The target is a WG repeat-containing protein from Xanthomonas, possibly a single domain of it.

Target sequence: MGDPNSDRPVVPGCRLGADERLLLTPQALRRLTFDRDGLALLSVGARFYYVRADGRSLPVITWDNGPDGFTEGLTRGIFHGRIGFYDRQLREVIAPIHDFAWPFEHGVAAVCDGCSAGTPDTDGHTPMQGGHWYSIDRHNREVPAPKR

Starting minibinder: MEKPKDGNLFMRNRIFVEGKERTIMVYKTKDGYFEIWEVLDEEKNEFELLARIPEEEFEKLVREQQRKFREKGEPMNYSDLLEDLVEKILKERR

Co-folded model of the target and the binder:
Amino acid sequence: MGDPNSDRPVVPGCRLGADERLLLTPQALRRLTFDRDGLALLSVGARFYYVRADGRSLPVITWDNGPDGFTEGLTRGIFHGRIGFYDRQLREVIAPIHDFAWPFEHGVAAVCDGCSAGTPDTDGHTPMQGGHWYSIDRHNREVPAPKR
Amino acid sequence: MEKPKDGNLFMRNRIFVEGKERTIMVYKTKDGYFEIWEVLDEEKNEFELLARIPEEEFEKLVREQQRKFREKGEPMNYSDLLEDLVEKILKERR
Repeated sequence: MGDPNSDRPVVPGCRLGADERLLLTPQALRRLTFDRDGLALLSVGARFYYVRADGRSLPVITWDNGPDGFTEGLTRGIFHGRIGFYDRQLREVIAPIHDFAWPFEHGVAAVCDGCSAGTPDTDGHTPMQGGHWYSIDRHNREVPAPKR
Repeated sequence: MEKPKDGNLFMRNRIFVEGKERTIMVYKTKDGYFEIWEVLDEEKNEFELLARIPEEEFEKLVREQQRKFREKGEPMNYSDLLEDLVEKILKERR
């Protein structure tokens, strides 16, 4: 039985594994709703996870009660506090080595190494501060920043 | 009408539109849509479908919102996106 103040169902047979990925029993997997790309979405603790029917899962960036979506076919997955990019098959396209990354726009993403979250503003948002910012392509190769 | 039956709850936010706090649920459906629902009375299972948006169109709206927050150096704010969408929907229904 879930938290009485929660609007999300509890999924029996779903536990957090040591690798930051979800452990789901076959029964739990069969109870999930998968979209036309074969993805389900679960909220566990303070994180959102995309899940595939074969049991693979990916924790993604979570914003004000919502998960990171897919932009230009990629979502921003998290591993050991670092950001990488994953496709709808949850295959790693860019390894999770950046401290932060903006979504791709026209094949280019701004990423940051060495930055951290700053102090939350009056709306509760936390801007990224510091670090070395640069632009990458889909192969994690540095490219010139796009013109505005 | 009853709560959404087909899809994953993508987000649930409380927003303020037209002088009223509203609880909004967004579902990602199996058939490739995002559905925007308002919770009218959860104990009575009363919900209202505000919009049904193709996945590609909703993803474009999210991308545009993320770009705006990138210019401020801030992460995406779903609540502002939802307030803009719901405000527009309600004005068009008048």

All structures and binding outcomes here come from computed models of the complex, and none is measured.

## Mutant 1: position 10

The binder mutation p.Phe10Asp is predicted to destabilize the complex. In the starting design, Phe10 sits in the binder's first strand and rests against the target's Pro67. The mutant cannot be placed reliably on the target, so its contacts are unknown. An aromatic ring is a good partner for the nonpolar ring of proline, whereas a small, charged aspartate prefers water, which may explain the loss. The starting sequence remains the working design.

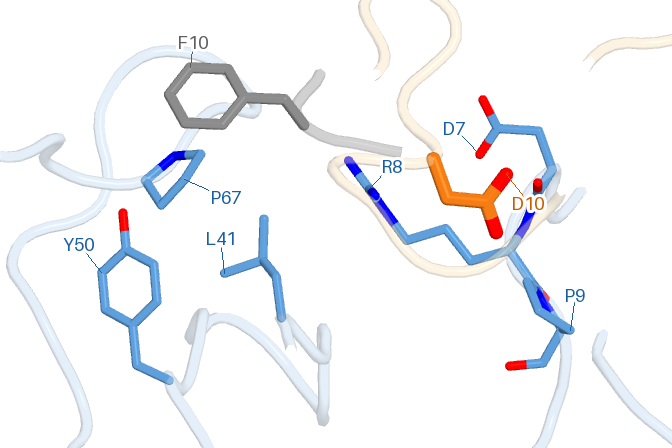
Binder p.Phe10Asp overlaid on the earlier pose near target Leu41, Tyr50 and Pro67, with the old side chain gray, the new one orange and target residues blue. These views use one predicted model apiece and draw its polar contacts as dashes; the text counts only contacts that most of the models share.

## Mutant 2: position 30

With p.Lys30Val, the prediction is a more stable complex. The binder's loop residue Lys30 lies against target Thr33 and shares a backbone hydrogen bond with target Arg36. Val30 leans on target Asp35 instead. The lysine has no salt bridge to give up, and a compact, branched side chain may fit this spot with less loss of flexibility. The mutation joins the working design.

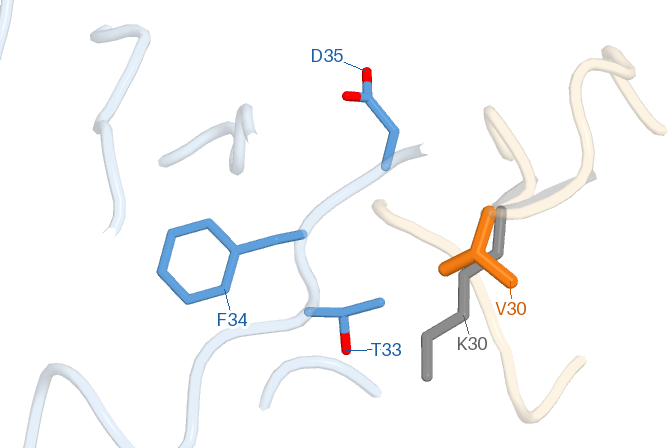
Binder p.Lys30Val beside target Thr33, Phe34 and Asp35.

## Mutant 3: positions 8 and 70

The pair p.Asn8Gln/p.Arg70Trp is predicted to destabilize the complex severely. Asn8, in the binder's first strand, hydrogen-bonds to the backbone of target Thr33 and touches Thr33 and Leu41. Arg70, in the binder's first helix, lies against target Trp102 and forms a salt bridge with Glu105.

No dependable binding arrangement emerges for the mutant. Glutamine holds its amide farther out than asparagine, and tryptophan trades a flexible cation for a rigid, neutral ring system. Either could be responsible, and neither is kept.

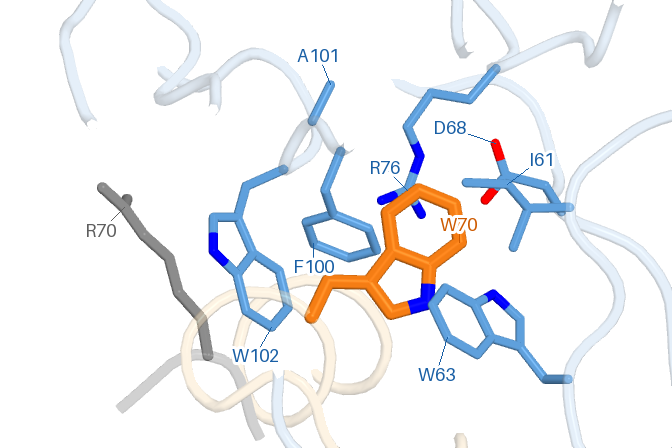
Binder p.Arg70Trp superimposed on the earlier pose, near target Trp63, Arg76, Phe100 and Trp102.

## Mutant 4: position 8

On its own, p.Asn8Thr is predicted to destabilize the complex greatly, and the model no longer settles on a position for the binder. Threonine is small and polar like asparagine, but it branches close to the backbone and has a hydroxyl in place of the amide. It probably cannot reproduce Asn8's hydrogen bond to the backbone of target Thr33 while fitting against Leu41. The working design keeps Asn8.

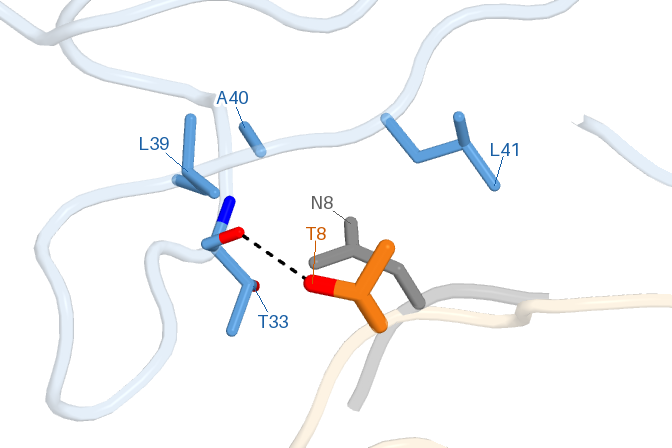
Binder p.Asn8Thr near target Thr33, Leu39, Ala40 and Leu41.

## Mutant 5: positions 59 and 76

A large predicted destabilization follows p.Glu59Gln/p.Met76Phe. In the working design, Glu59 of the first helix forms a salt bridge with target Arg88, and the binder's loop residue Met76 rests on target Trp63.

Glutamine preserves the size of glutamate but removes the charge that a salt bridge requires. Phenylalanine remains hydrophobic but cannot bend around a tryptophan as methionine can. The mutant's placement is too uncertain to show which change matters more, and both are dropped.

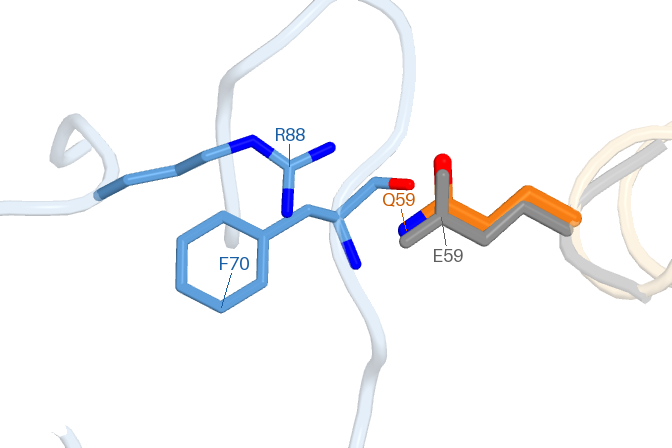
Binder p.Glu59Gln laid onto the earlier pose, with target Phe70 and Arg88.

## Mutant 6: position 28

The mutation p.Lys28Pro is predicted to destabilize the complex sharply. Lys28, in the binder's second strand, forms a salt bridge with target Asp35, although it also lies near the like-charged target Arg88. The mutant yields no trustworthy model of the interface. Proline removes the positive charge and also the backbone NH that strands use to pair, so the damage could involve both the contact and the binder's own fold. Lys28 stays.

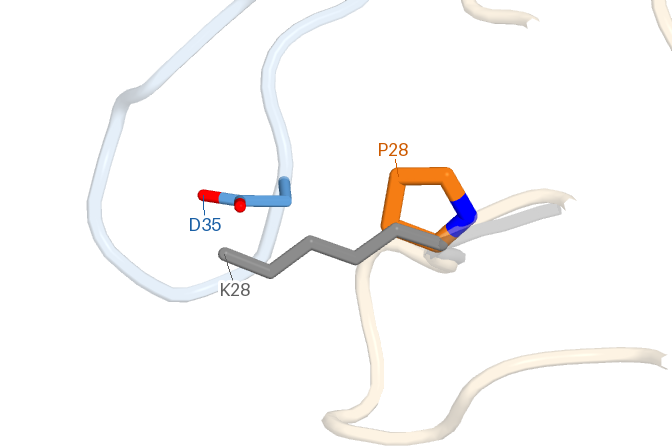
Binder p.Lys28Pro with target Asp35.

## Mutant 7: positions 10 and 74

Together, p.Phe10Ala/p.Glu74Asn are predicted to destabilize the complex. Where Phe10 rests on target Pro67, Ala10 only grazes Pro67 and nearby residues such as Leu41 and Phe48. The binder's loop residue Glu74 touches and hydrogen-bonds to target His125, but sits close to the like-charged Asp121. Asn74 removes that repulsion and still touches His125, without the hydrogen bond.

Elsewhere, binder Phe69 gains contact with target His125 and binder Tyr78 with target Pro67, while binder Val30 loses contact with target Asp35. Losing the ring at position 10 is a plausible cause, given the first mutant, but the two mutations cannot be separated here. The working design is unchanged.

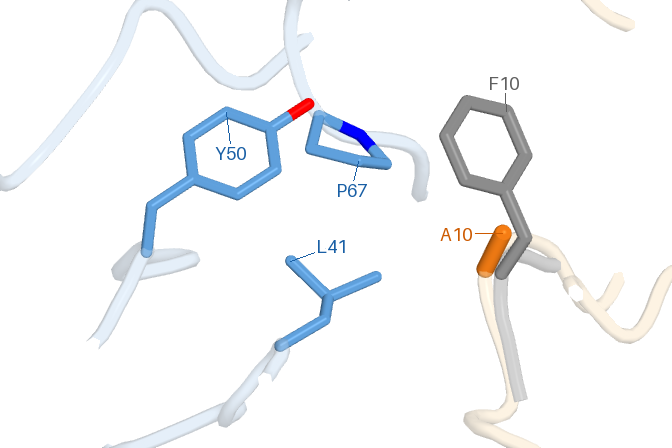
Binder p.Phe10Ala with target Leu41, Tyr50 and Pro67.

## Mutant 8: positions 47 and 74

The combination p.Phe47Tyr/p.Glu74Tyr is predicted to stabilize the complex. Position 47, in the binder's fourth strand, makes no consistent contact with the target before or after. At position 74, the acid that sat near target Asp121 becomes a neutral tyrosine, which hydrogen-bonds to Asp121 and lies against Asp121, His125 and Pro127.

Other contacts appear around it. Binder Phe69 meets target His125, binder Asp80 hydrogen-bonds to the same histidine, and binder Gly73 pairs its backbone with that of target Met128. Relief of repulsion and closer packing along this target loop are a likely explanation, although an indirect effect of Tyr47 cannot be excluded. Both mutations are carried forward.

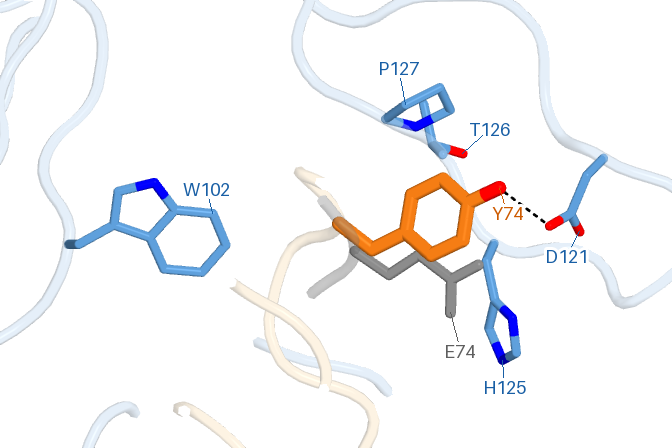
Binder p.Glu74Tyr among target Trp102, Asp121, His125, Thr126 and Pro127.

## Mutant 9: position 67

Predicted stability is essentially unchanged by p.Arg67Ala. Arg67, in the binder's first helix, forms a salt bridge with target Glu105, which Ala67 hardly reaches. Farther away, binder Phe10 gains a backbone hydrogen bond with target Arg8. The salt bridge seems dispensable, perhaps because water competes well for both charges. A contact seen in a model need not contribute much to binding. With nothing gained overall, the working design retains Arg67.

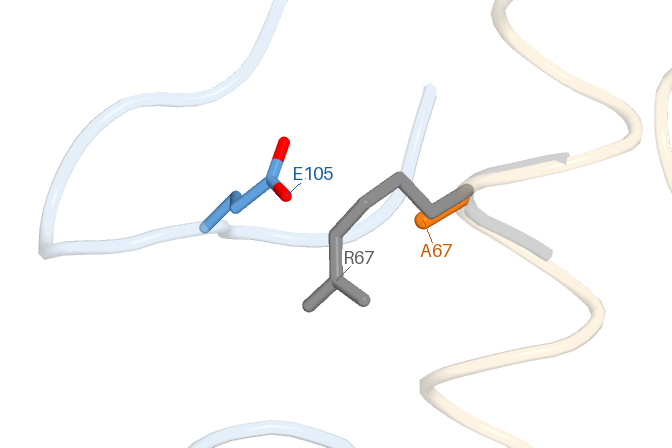
Binder p.Arg67Ala and target Glu105.

## Mutant 10: positions 28 and 78

The double mutation p.Lys28Asp/p.Tyr78Leu is predicted to destabilize the complex strongly, and leaves the binder's placement unresolved. Asp28 would put a negative charge where lysine pairs with target Asp35.

Tyr78, in the binder's second helix, rests against target Trp63 and Gly66. It hydrogen-bonds to the backbone of target Pro67 and, through its own backbone, to target Asp64. Leucine could keep a backbone bond, but has neither the flat ring nor the hydroxyl. Each mutation offers a credible reason for the loss, and neither is retained.

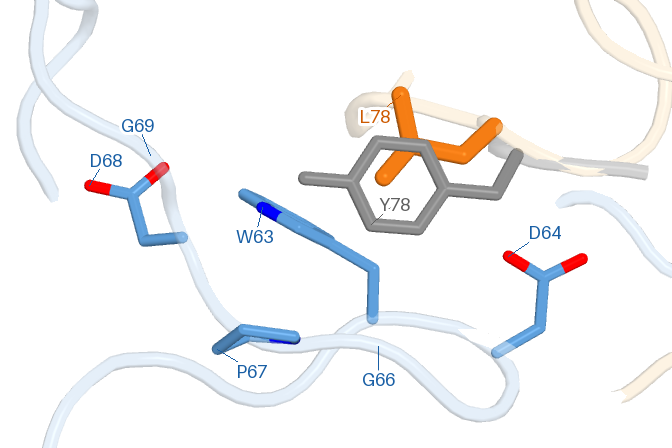
Binder p.Tyr78Leu overlaid on the earlier pose, beside target Trp63, Asp64, Gly66 and Pro67.

## Mutant 11: positions 66 and 75

For p.Gln66Glu/p.Pro75Leu, the models predict a large stabilization of the complex. Gln66, in the binder's first helix, touches target Pro103. Glu66 keeps that contact, adds Trp102 and forms a salt bridge with target Arg76, though it comes near the like-charged Asp68.

In the binder's loop, Pro75 touches target Trp63 and Met128. Leu75 keeps these contacts, extends to Phe100 and Thr126, and makes a backbone hydrogen bond with Thr126. Leucine offers more hydrophobic reach than proline and has a free backbone NH, both of which suit this site. Either mutation, or both, could supply the gain, and both enter the working design.

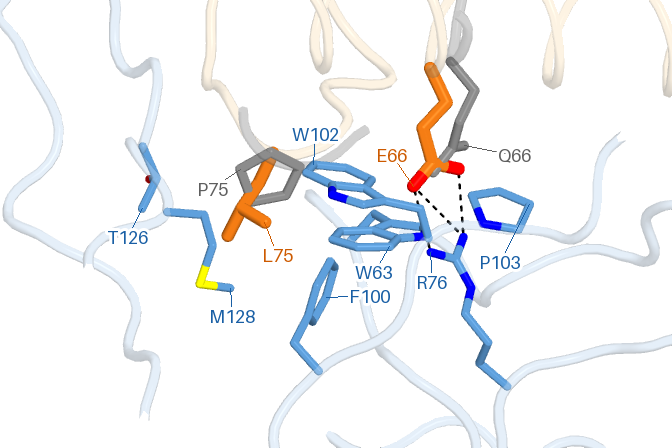
Binder p.Gln66Glu/p.Pro75Leu among target Trp63, Arg76, Phe100, Trp102, Pro103, Thr126 and Met128.

## Mutant 12: position 8

The substitution p.Asn8Asp is predicted to destabilize the complex drastically, with no reliable docking of the binder. Aspartate has almost the same shape as asparagine, but its carboxylate cannot donate a hydrogen bond to the backbone of target Thr33. It would also bring a charge next to the hydrophobic target Leu41. Read alongside the threonine mutant and the glutamine-containing pair, this suggests that the site needs a neutral amide at just the right distance. Asn8 is kept.

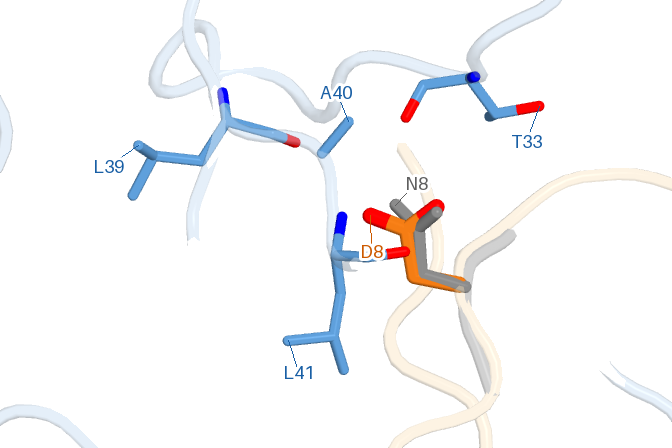
Binder p.Asn8Asp superimposed on the earlier pose, near target Thr33, Leu39, Ala40 and Leu41.

## Mutant 13: positions 10 and 71

The pair p.Phe10Tyr/p.Glu71Ser is predicted neither to stabilize nor to destabilize the complex appreciably. Tyr10 rests on target Pro67 as Phe10 does, although the backbone hydrogen bond with target Arg8 is no longer seen. Position 71, in the binder's first helix, has no lasting target contact with either side chain. Compared with aspartate and alanine, this result suggests that position 10 needs an aromatic ring and can accommodate an added hydroxyl. Neither mutation is adopted.

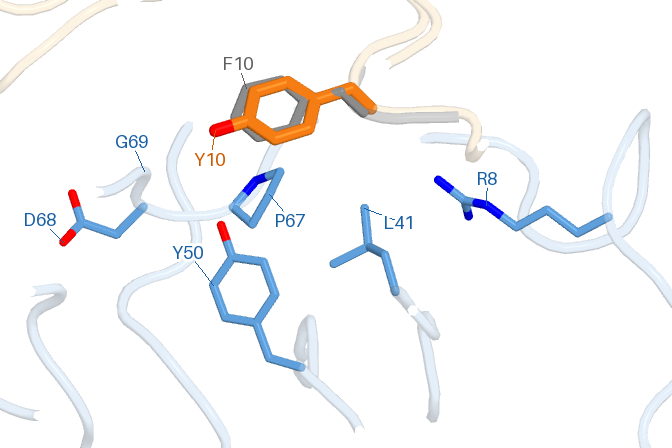
Binder p.Phe10Tyr near target Arg8, Leu41, Tyr50 and Pro67.

## Mutant 14: positions 31 and 74

With p.Asp31Glu/p.Tyr74Val, the complex is predicted to be about as stable as before. The binder's loop residue 31 only brushes target Arg36, whichever acid it carries. Val74 loses tyrosine's hydrogen bond to target Asp121 but keeps its contacts with His125, Thr126 and Pro127.

This refines the reading of mutant 8. Neither the ring nor the hydrogen bond appears essential, and an uncharged side chain that fits against the target loop may be enough. The working design keeps Asp31 and Tyr74.

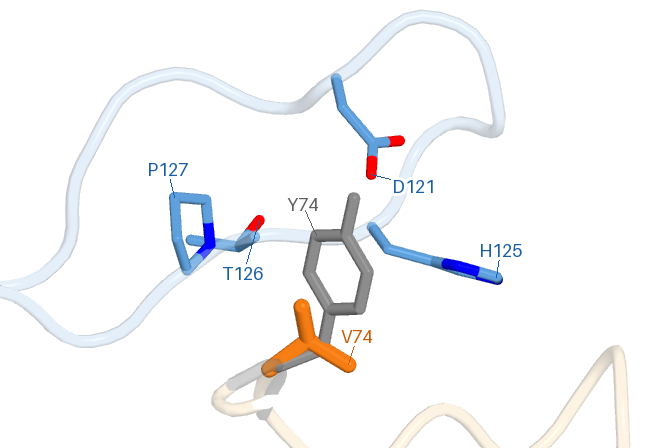
Binder p.Tyr74Val with target Asp121, His125, Thr126 and Pro127.

## Mutant 15: positions 56 and 66

The mutations p.Glu56Pro/p.Glu66Leu, both in the binder's first helix, are predicted to destabilize the complex. Glu56 forms a salt bridge with target Arg36, whereas Pro56 makes no persistent target contact and may strain the helix. Leu66 still lies against target Trp102 and Pro103 and avoids the repulsion from Asp68, but gives up the salt bridge with Arg76. The lost charge pairs plausibly outweigh that relief, though their separate contributions are unknown. Both mutations are discarded.

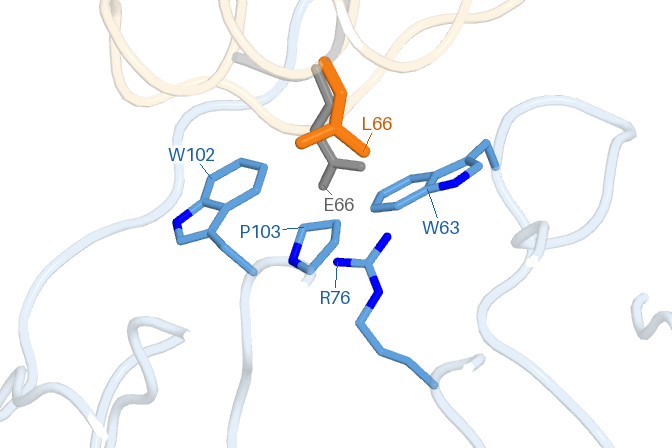
Binder p.Glu66Leu near target Trp63, Arg76, Trp102 and Pro103.

## The resulting design and what the target favors

The best design overall is mutant 11, which differs from the start by p.Lys30Val/p.Phe47Tyr/p.Gln66Glu/p.Glu74Tyr/p.Pro75Leu. Its interface is modelled with confidence, and its complex is predicted to be much more stable than the starting one.

Final minibinder: MEKPKDGNLFMRNRIFVEGKERTIMVYKTVDGYFEIWEVLDEEKNEYELLARIPEEEFEKLVREQERKFREKGYLMNYSDLLEDLVEKILKERR

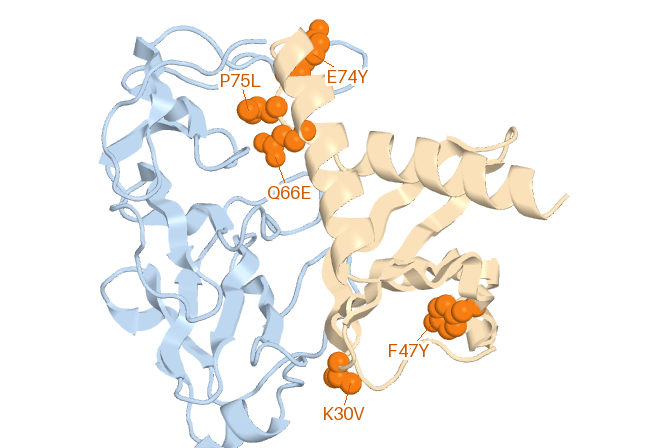
The whole final complex, with the target pale blue, the binder pale orange and the side chains that differ from the start as orange spheres.

In the binder's strands, the predictions favor asparagine at position 8 for the target's Thr33 backbone, an aromatic ring at 10 against target Pro67, and lysine at 28 opposite target Asp35. In the loop at position 30, valine is preferred to lysine.

Along the first helix, they favor glutamates at 56, 59 and 66, facing target Arg36, Arg88 and Arg76. Beyond it, they favor an uncharged residue such as tyrosine or valine at 74 against target His125 to Pro127, and leucine at 75 among target Trp63, Phe100 and Met128. Binder Met76 and Tyr78, both on target Trp63, and Arg70, on target Trp102, are best retained. The evidence for all these positions comes from paired mutations, so each assignment is tentative. Binder Arg67 appears dispensable, and positions 31 and 71 seem tolerant.

The predictions argue against replacing the binder's Asn8, even with a close relative, against small or acidic residues at 10, and against proline at 28. More tentatively, they discourage proline at 56, removing the acids that face the target's arginines, and placing acids at 28 or 74, next to the target's Asp35 and Asp121.